The target is a thioesterase domain-containing protein from the Bacteroidota/Chlorobiota group.

Target sequence: MPELFILITCLYNHSKIMFKQKIKINFYDCDPAGILFYANLFKFAHKTYEALIESFELEDGYFDNENFVVPIIHTEGNYFIPMKPGNEIEVSVYVSQLRNSSFELTYNFTNENSNTNAQVKTVHVFVEKDSFEKIKVPDEILKNLEANRG

Starting binder: GRVRIEVEENGNRYRFKISVDDPDPEDIRAFQAIFEELIEFLEDNPGSPSLEEVEDYLERVLERYQ

In silico complex, binder last:
Amino acid sequence: MPELFILITCLYNHSKIMFKQKIKINFYDCDPAGILFYANLFKFAHKTYEALIESFELEDGYFDNENFVVPIIHTEGNYFIPMKPGNEIEVSVYVSQLRNSSFELTYNFTNENSNTNAQVKTVHVFVEKDSFEKIKVPDEILKNLEANRG
Amino acid sequence: GRVRIEVEENGNRYRFKISVDDPDPEDIRAFQAIFEELIEFLEDNPGSPSLEEVEDYLERVLERYQ
């Protein structure tokens, strides 16, 4: 049985693609000490989120949808290792929680040695455009979120 | 619930958090507006504003919604 579990795990991991982007830390993104300023981490995470959603190639759109909006209700950044201009940083994102009307994204900022410099979490909620009442995650979007589950 | 901003600094470790507990539709609208203003502020200030400048800005924004 251990060999079967190992094989299943390897096949599962081989079929799963984590969304990733490389980023460049610019001088303007850093504080006077030459370290990435806290709030700019959220700007990079947000750009990665937009790229992830664009990769879904949704038929009805997401950010410009006529029926719903997907506001954020939680954003959190944890900084472990300073990031500086010239650092090679990769941002990965995956769906860490998936609920009826909402989902959580977890972003990992990693260096060339695979150490985690920072982590961001955001919670996104689907609401009807005018009332802002919660709605169920639409089926096409749900399928894409499941495909990106970590 | 109320939108909260939490910042923790301990040596080189930092935590920055904006959240609202158990939001109703008005709380969700407020968070959306605050987050959009934060992103715009950062985009409009390419010189990397100080932590104090960002906190002061966001606290003024929060006063409009709370």

Every structure and affinity described here is a prediction, with no experimental measurement behind it.

## Step 1: Y14K

Binder Y14, on the second strand, forms a backbone hydrogen bond with target Y79 and rests against that residue. With Y14K, predicted affinity is essentially unchanged, so the baseline stays. Lysine keeps the bond and lies against target Y38 and Y79, suggesting that an aromatic ring is dispensable here.

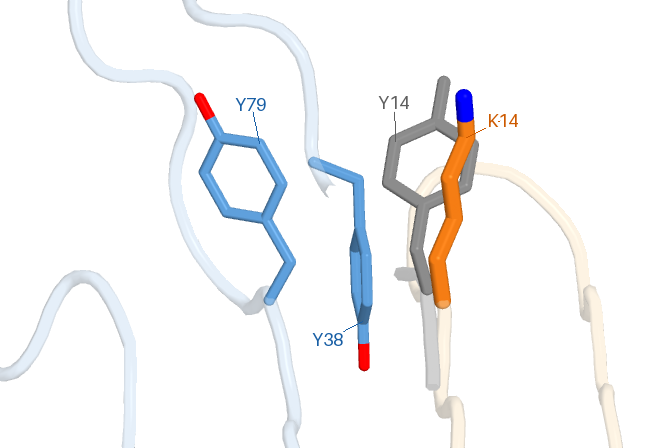
Y14K beside target Y38 and Y79, with the old side chain gray, the new one orange and target residues blue. Only one of the repeated predictions is pictured each time, with dashes for its possible hydrogen bonds; only those that persist from model to model count as bonds in the text.

## Step 2: R13K + F31Q + L42Y + E43K

In the binder's first helix, F31 packs against target I72, I73 and H74, L42 meets target A39, and E43 grazes target K43. Strand residue R13 only brushes target Y79 and F80. Predicted affinity falls, and the set is dropped. Binder Y42 gains a hydrogen bond to the target A39 backbone, but Q31 retains only target I73. Trading a large hydrophobic ring for an amide may be the cost, though it is not tested alone.

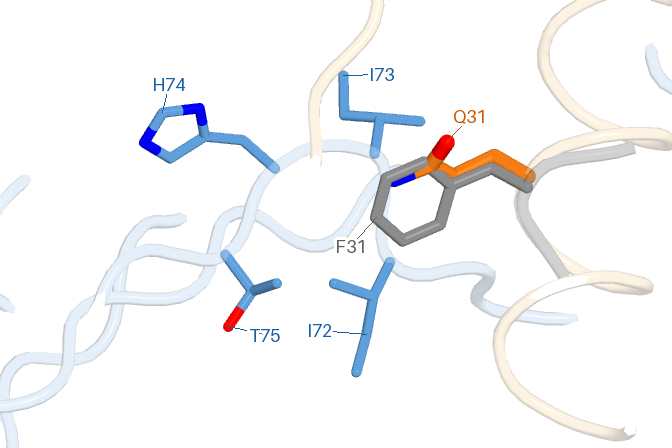
F31Q with target I72, I73, H74 and T75.

## Step 3: P23W

Binder P23 sits against target I73, in the loop between the second strand and first helix. Tryptophan sends predicted affinity sharply lower and is discarded. The complex has no reliable placement, so new contacts cannot be read. The loop may need proline's rigidity, or lack room for an indole.

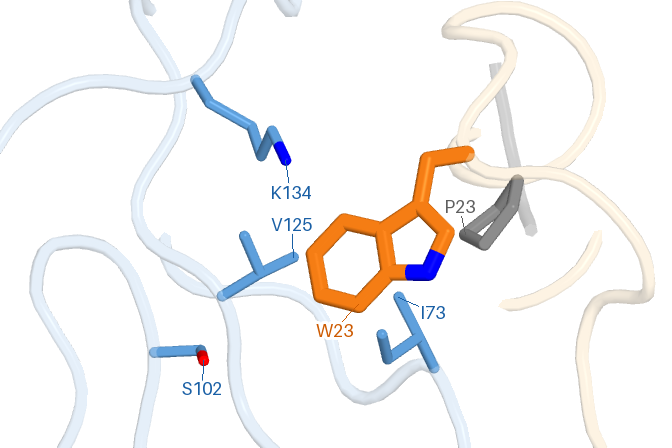
P23W with target I73, S102, V125 and K134.

## Step 4: E9L + I18L + P25V + F31R

Binder E9, on the first strand, has no lasting target contact. I18 pairs with and packs against target T75, P25 touches target F132, and F31 covers target I72 to H74. Predicted affinity falls steeply, leaving the baseline in place. The binding arrangement becomes too uncertain to interpret. A charge at the largely hydrophobic site of binder F31 is one suspect.

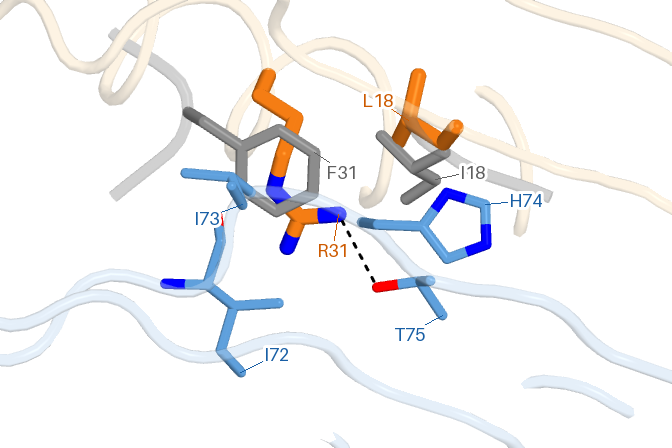
F31R and I18L with target I72, I73, H74 and T75.

## Step 5: F16H + I28Y + F35S + P46V

Binder strand residue F16 pairs with target G77 and contacts target Y38 and F42. In the first helix, I28 nestles among target P71, I73, V125 and F132, while F35 meets target H46, I72 and T75. Loop residue P46 skims target Y28. Predicted affinity is lower, and none is kept.

Binder H16 hydrogen-bonds to target Y38, and the new tyrosine reaches target V127 and K134. However, S35 barely reaches the target, and binder V20 loses its backbone bond to target I73. Lost packing and frayed strand pairing plausibly outweigh the gains.

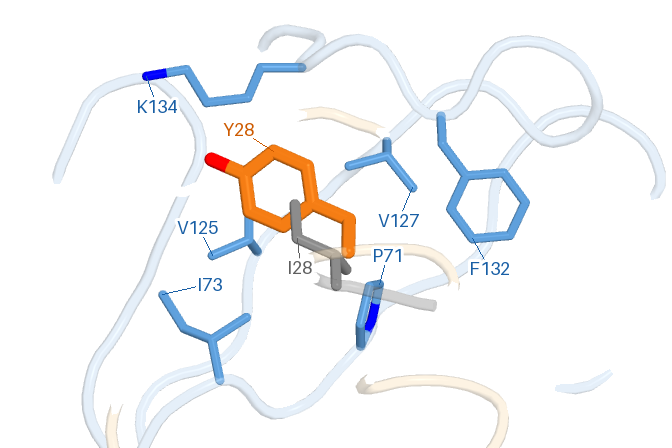
I28Y with target P71, I73, V125, V127, F132 and K134.

## Step 6: P25I

Binder P25, at the start of the first helix, leans on target F132. Predicted affinity falls with isoleucine, so proline stays. The F132 contact survives, but binder I28 loses target I73 and V125, and binder R29 loses its hydrogen bond to the target D130 backbone. Proline suits a helix's first turn and probably helps seat these neighbours.

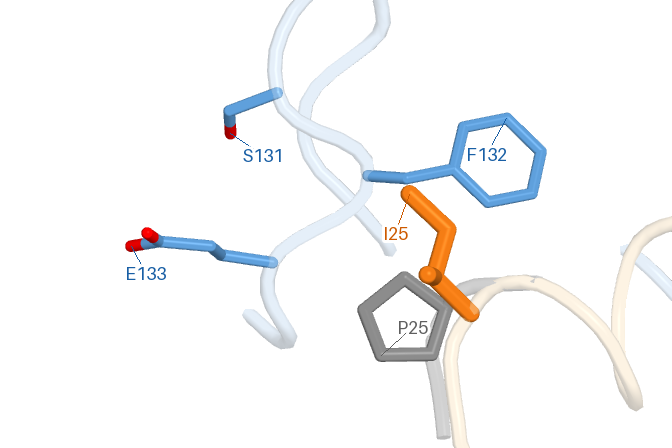
P25I with target S131, F132 and E133.

## Step 7: Y14G

Y14G removes the binder ring that lies against target Y79. Predicted affinity rises, and this becomes the baseline. The backbone hydrogen bond to Y79 remains, with no new contact to explain the gain. Glycine may let the strands settle together more comfortably.

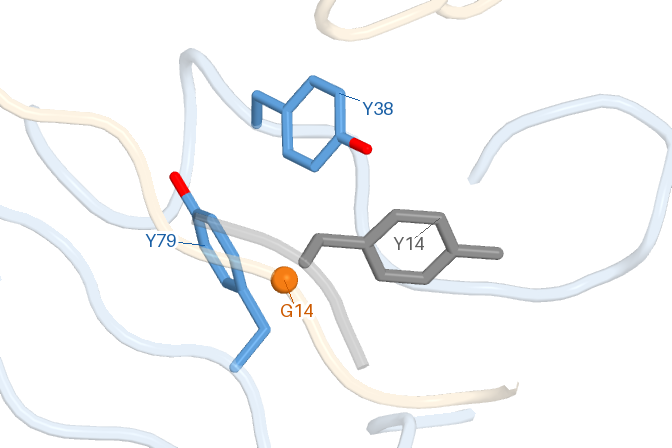
Y14G with target Y38 and Y79.

## Step 8: G14N

Binder G14 engages target Y79 through its backbone alone. With asparagine, predicted affinity is lower, and glycine is retained. The same bond forms, so the contacts do not account for the difference. Glycine's advantage over tyrosine, lysine and asparagine may reflect its small size or backbone freedom.

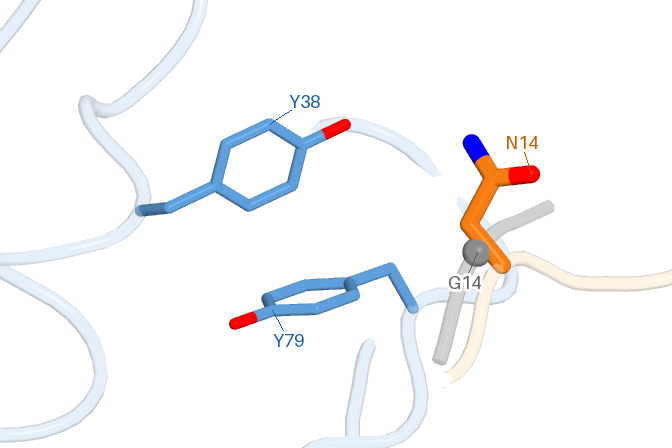
G14N with target Y38 and Y79.

## Step 9: S50Q

Binder S50, in the loop before the second helix, makes no persistent target contact. Predicted affinity holds about level with S50Q, which is not adopted. Glutamine just grazes target F37, apparently too lightly to matter.

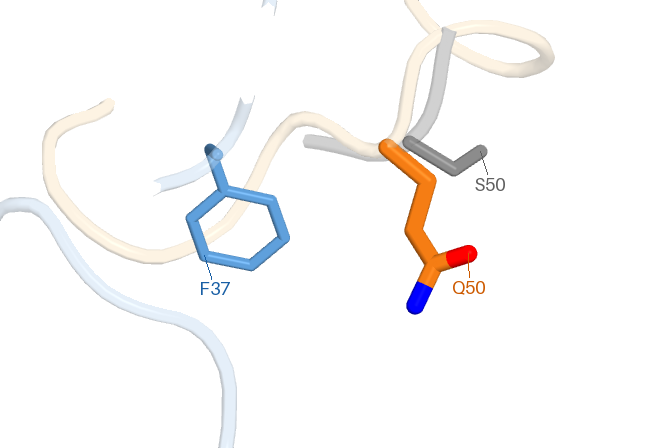
S50Q near target F37, with the old binder laid onto the new pose.

## Step 10: I18L

Binder I18 meets target T75 through both its side chain and a backbone hydrogen bond. Predicted affinity is higher with leucine, which joins the baseline. The contacts are the same, so a subtler improvement in fit may be responsible. This also suggests that I18L was not, by itself, the trouble in step 4.

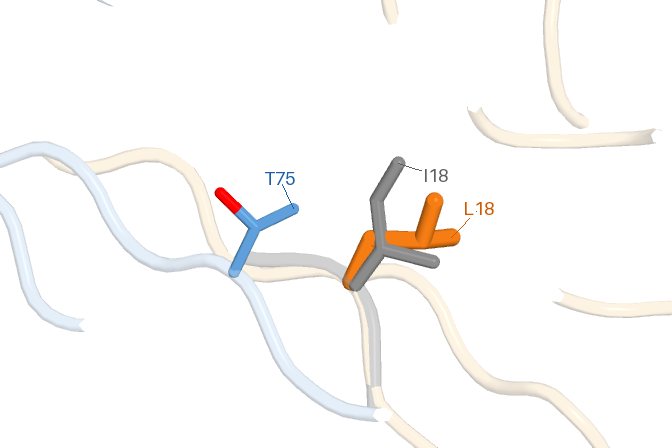
I18L against target T75.

## Step 11: N12D

Binder N12, in the turn before the second strand, lightly touches target Y79 and F80. Aspartate leaves predicted affinity much as it was, and the baseline stands. It packs against target P82, but neither that contact nor the added charge brings an evident benefit.

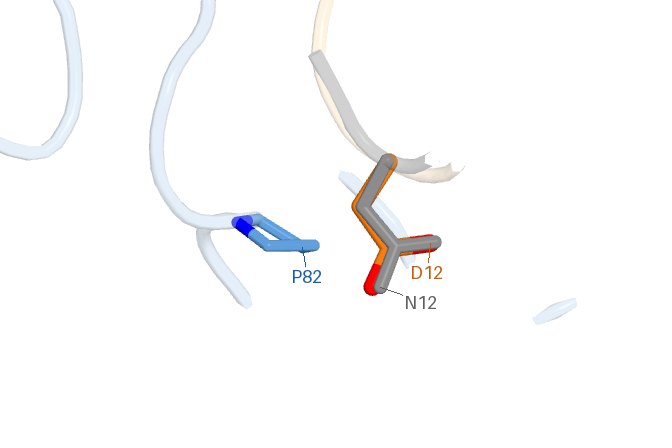
N12D beside target P82.

## Step 12: F16H

In this baseline, binder F16 contacts target F42 and pairs with target G77. F16H, now on its own, makes predicted affinity fall sharply and is rejected. Histidine keeps those contacts, adds packing on target Y38 and Y79, and hydrogen-bonds to Y79. Burying a polar ring among these aromatics probably costs more in lost hydration than the bond repays.

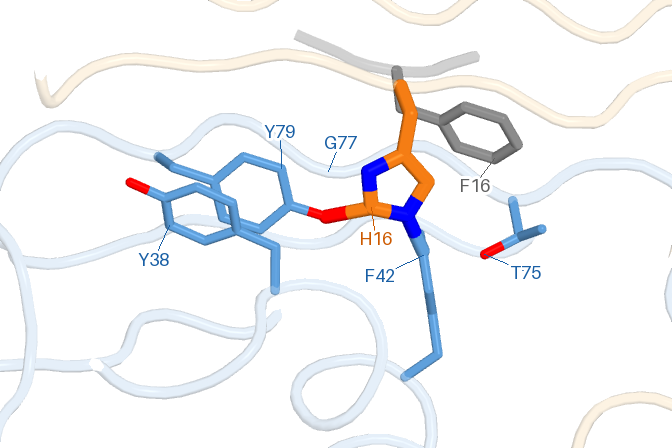
F16H with target Y38, F42, T75, G77 and Y79.

## Step 13: R15F + F16L + F35Y + I39L

On the binder strand, R15 forms a salt bridge with target E76 and touches target N78, while F16 contacts target F42. In the first helix, F35 rests on target T75 and I39 has no stable contact. Predicted affinity rises, and all four mutations enter the baseline.

Binder F15 lies across target E76 and N78, giving up the salt bridge, and L16 keeps a hydrophobic side chain on target F42. Binder Y35 hydrogen-bonds to target H46 and packs against it, I72 and T75. Binder L39 also reaches H46, and binder Q32 gains a hydrogen bond to the target I72 backbone. A better seated helix is a plausible explanation, but no single mutation can be credited.

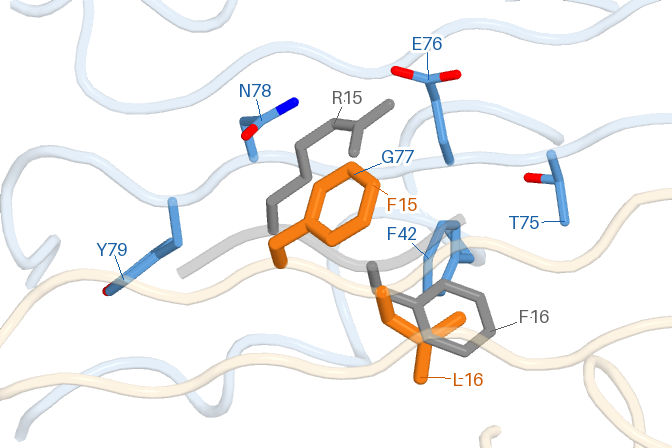
F16L and R15F with target F42, T75, E76, G77, N78 and Y79.

## Step 14: N12L + G14F + L16W + R29G

Binder N12 now has a backbone hydrogen bond to target Y38 and touches target P82. G14 and L16 pair with target Y79 and G77, respectively, while helix residue R29 holds the target D130 backbone and F132. Predicted affinity is far lower, and the baseline is kept.

The strand slips by two residues: binder L12, F14 and W16 pair with target Y79, G77 and T75. Binder G29 scarcely reaches target F132. The bulky rings may be unable to fit in the original register.

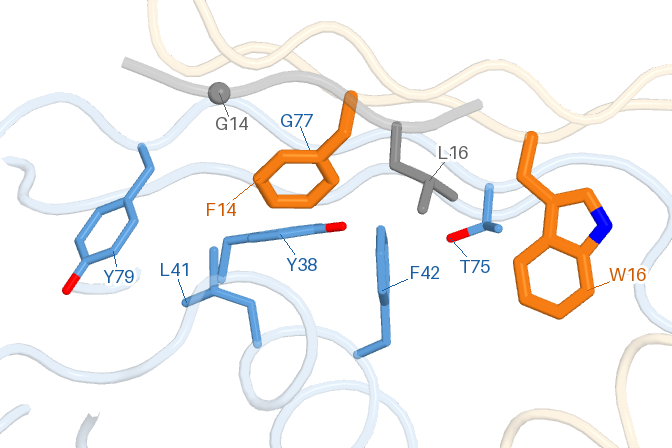
L16W and G14F with target Y38, L41, F42, T75, G77 and Y79, the old binder laid onto the new pose.

## Step 15: N12L + K17T + F31M + L51V

Binder N12 contacts target Y38 and P82, and strand residue K17 lies along target H74 and E76. F31 covers target I72 to H74, and L51, in the second helix, meets target Y38. Predicted affinity drops steeply, so the set is abandoned.

Binder V51 still reaches target Y38, but L12 loses its bond there, T17 barely engages, and M31 keeps only target I73. Backbone pairing between binder G14 and target Y79 also disappears. These losses probably add up.

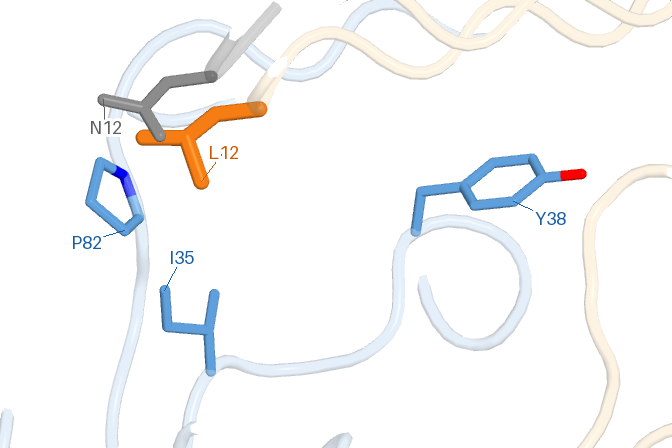
N12L with target I35, Y38 and P82.

## Step 16: Q32L

Binder Q32, in the first helix, packs against target P71 and hydrogen-bonds to the target I72 backbone. Predicted affinity falls with Q32L, and glutamine stays. Leucine touches target P71 and F132 but cannot make that bond, and binder Y35 stops packing on target H46. The amide likely helps position the helix.

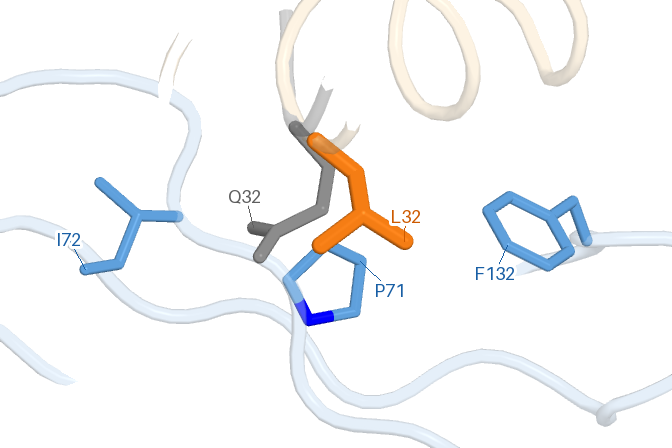
Q32L with target P71, I72 and F132.

## Step 17: R13N + L18M + P25M + L38N

Binder R13 contacts target F80, L18 pairs with target T75, and P25 rests on target F132 and E133. L38, in the first helix, only brushes target F42. Predicted affinity is much lower, and these mutations are set aside. No dependable docking arrangement emerges. Losing P25 may contribute, as in step 6, but the cause is unresolved.

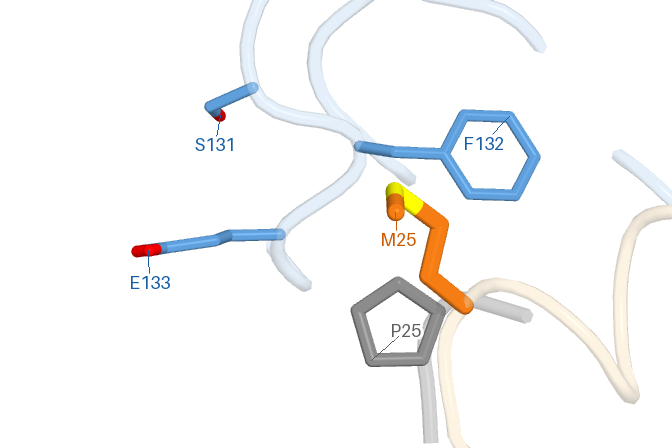
P25M with target S131, F132 and E133.

## The resulting design

The best design is the baseline from step 13, carrying Y14G + R15F + F16L + I18L + F35Y + I39L. Its predicted affinity is far higher than the starting binder's, and its interface is modelled with confidence.

Final sequence: GRVRIEVEENGNRGFLKLSVDDPDPEDIRAFQAIYEELLEFLEDNPGSPSLEEVEDYLERVLERYQ

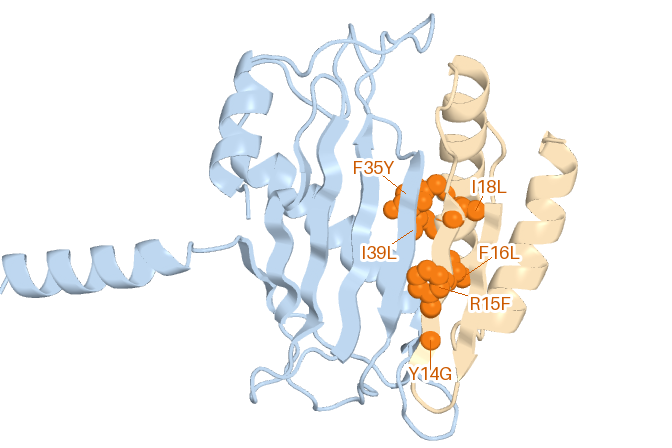
The whole final complex, with the target pale blue, the binder pale orange and side chains that differ from the start as orange spheres.

## What this target wants

The predictions favor a binder strand paired in register with the target's, joining binder positions 14, 16 and 18 to target Y79, G77 and T75. They favor glycine at 14, a hydrophobic side chain such as leucine at 16 against target F42, and leucine at 18. Histidine at 16 is disfavored despite its extra hydrogen bonding, as is the combination that puts bulky rings at both 14 and 16.

Alongside the strand, the favored helix covers target P71 to H74, V125 and F132 with binder I28 and F31, although those positions were changed only in groups. Binder Y35 and L39 meet target H46, likewise supported only as part of a set. Single mutations argue for keeping the prolines at binder positions 23 and 25 and the hydrogen-bonding glutamine at 32. Peripheral changes such as N12D and S50Q offer little, and extra contacts are best avoided when they disturb the strand pairing or unseat the helix.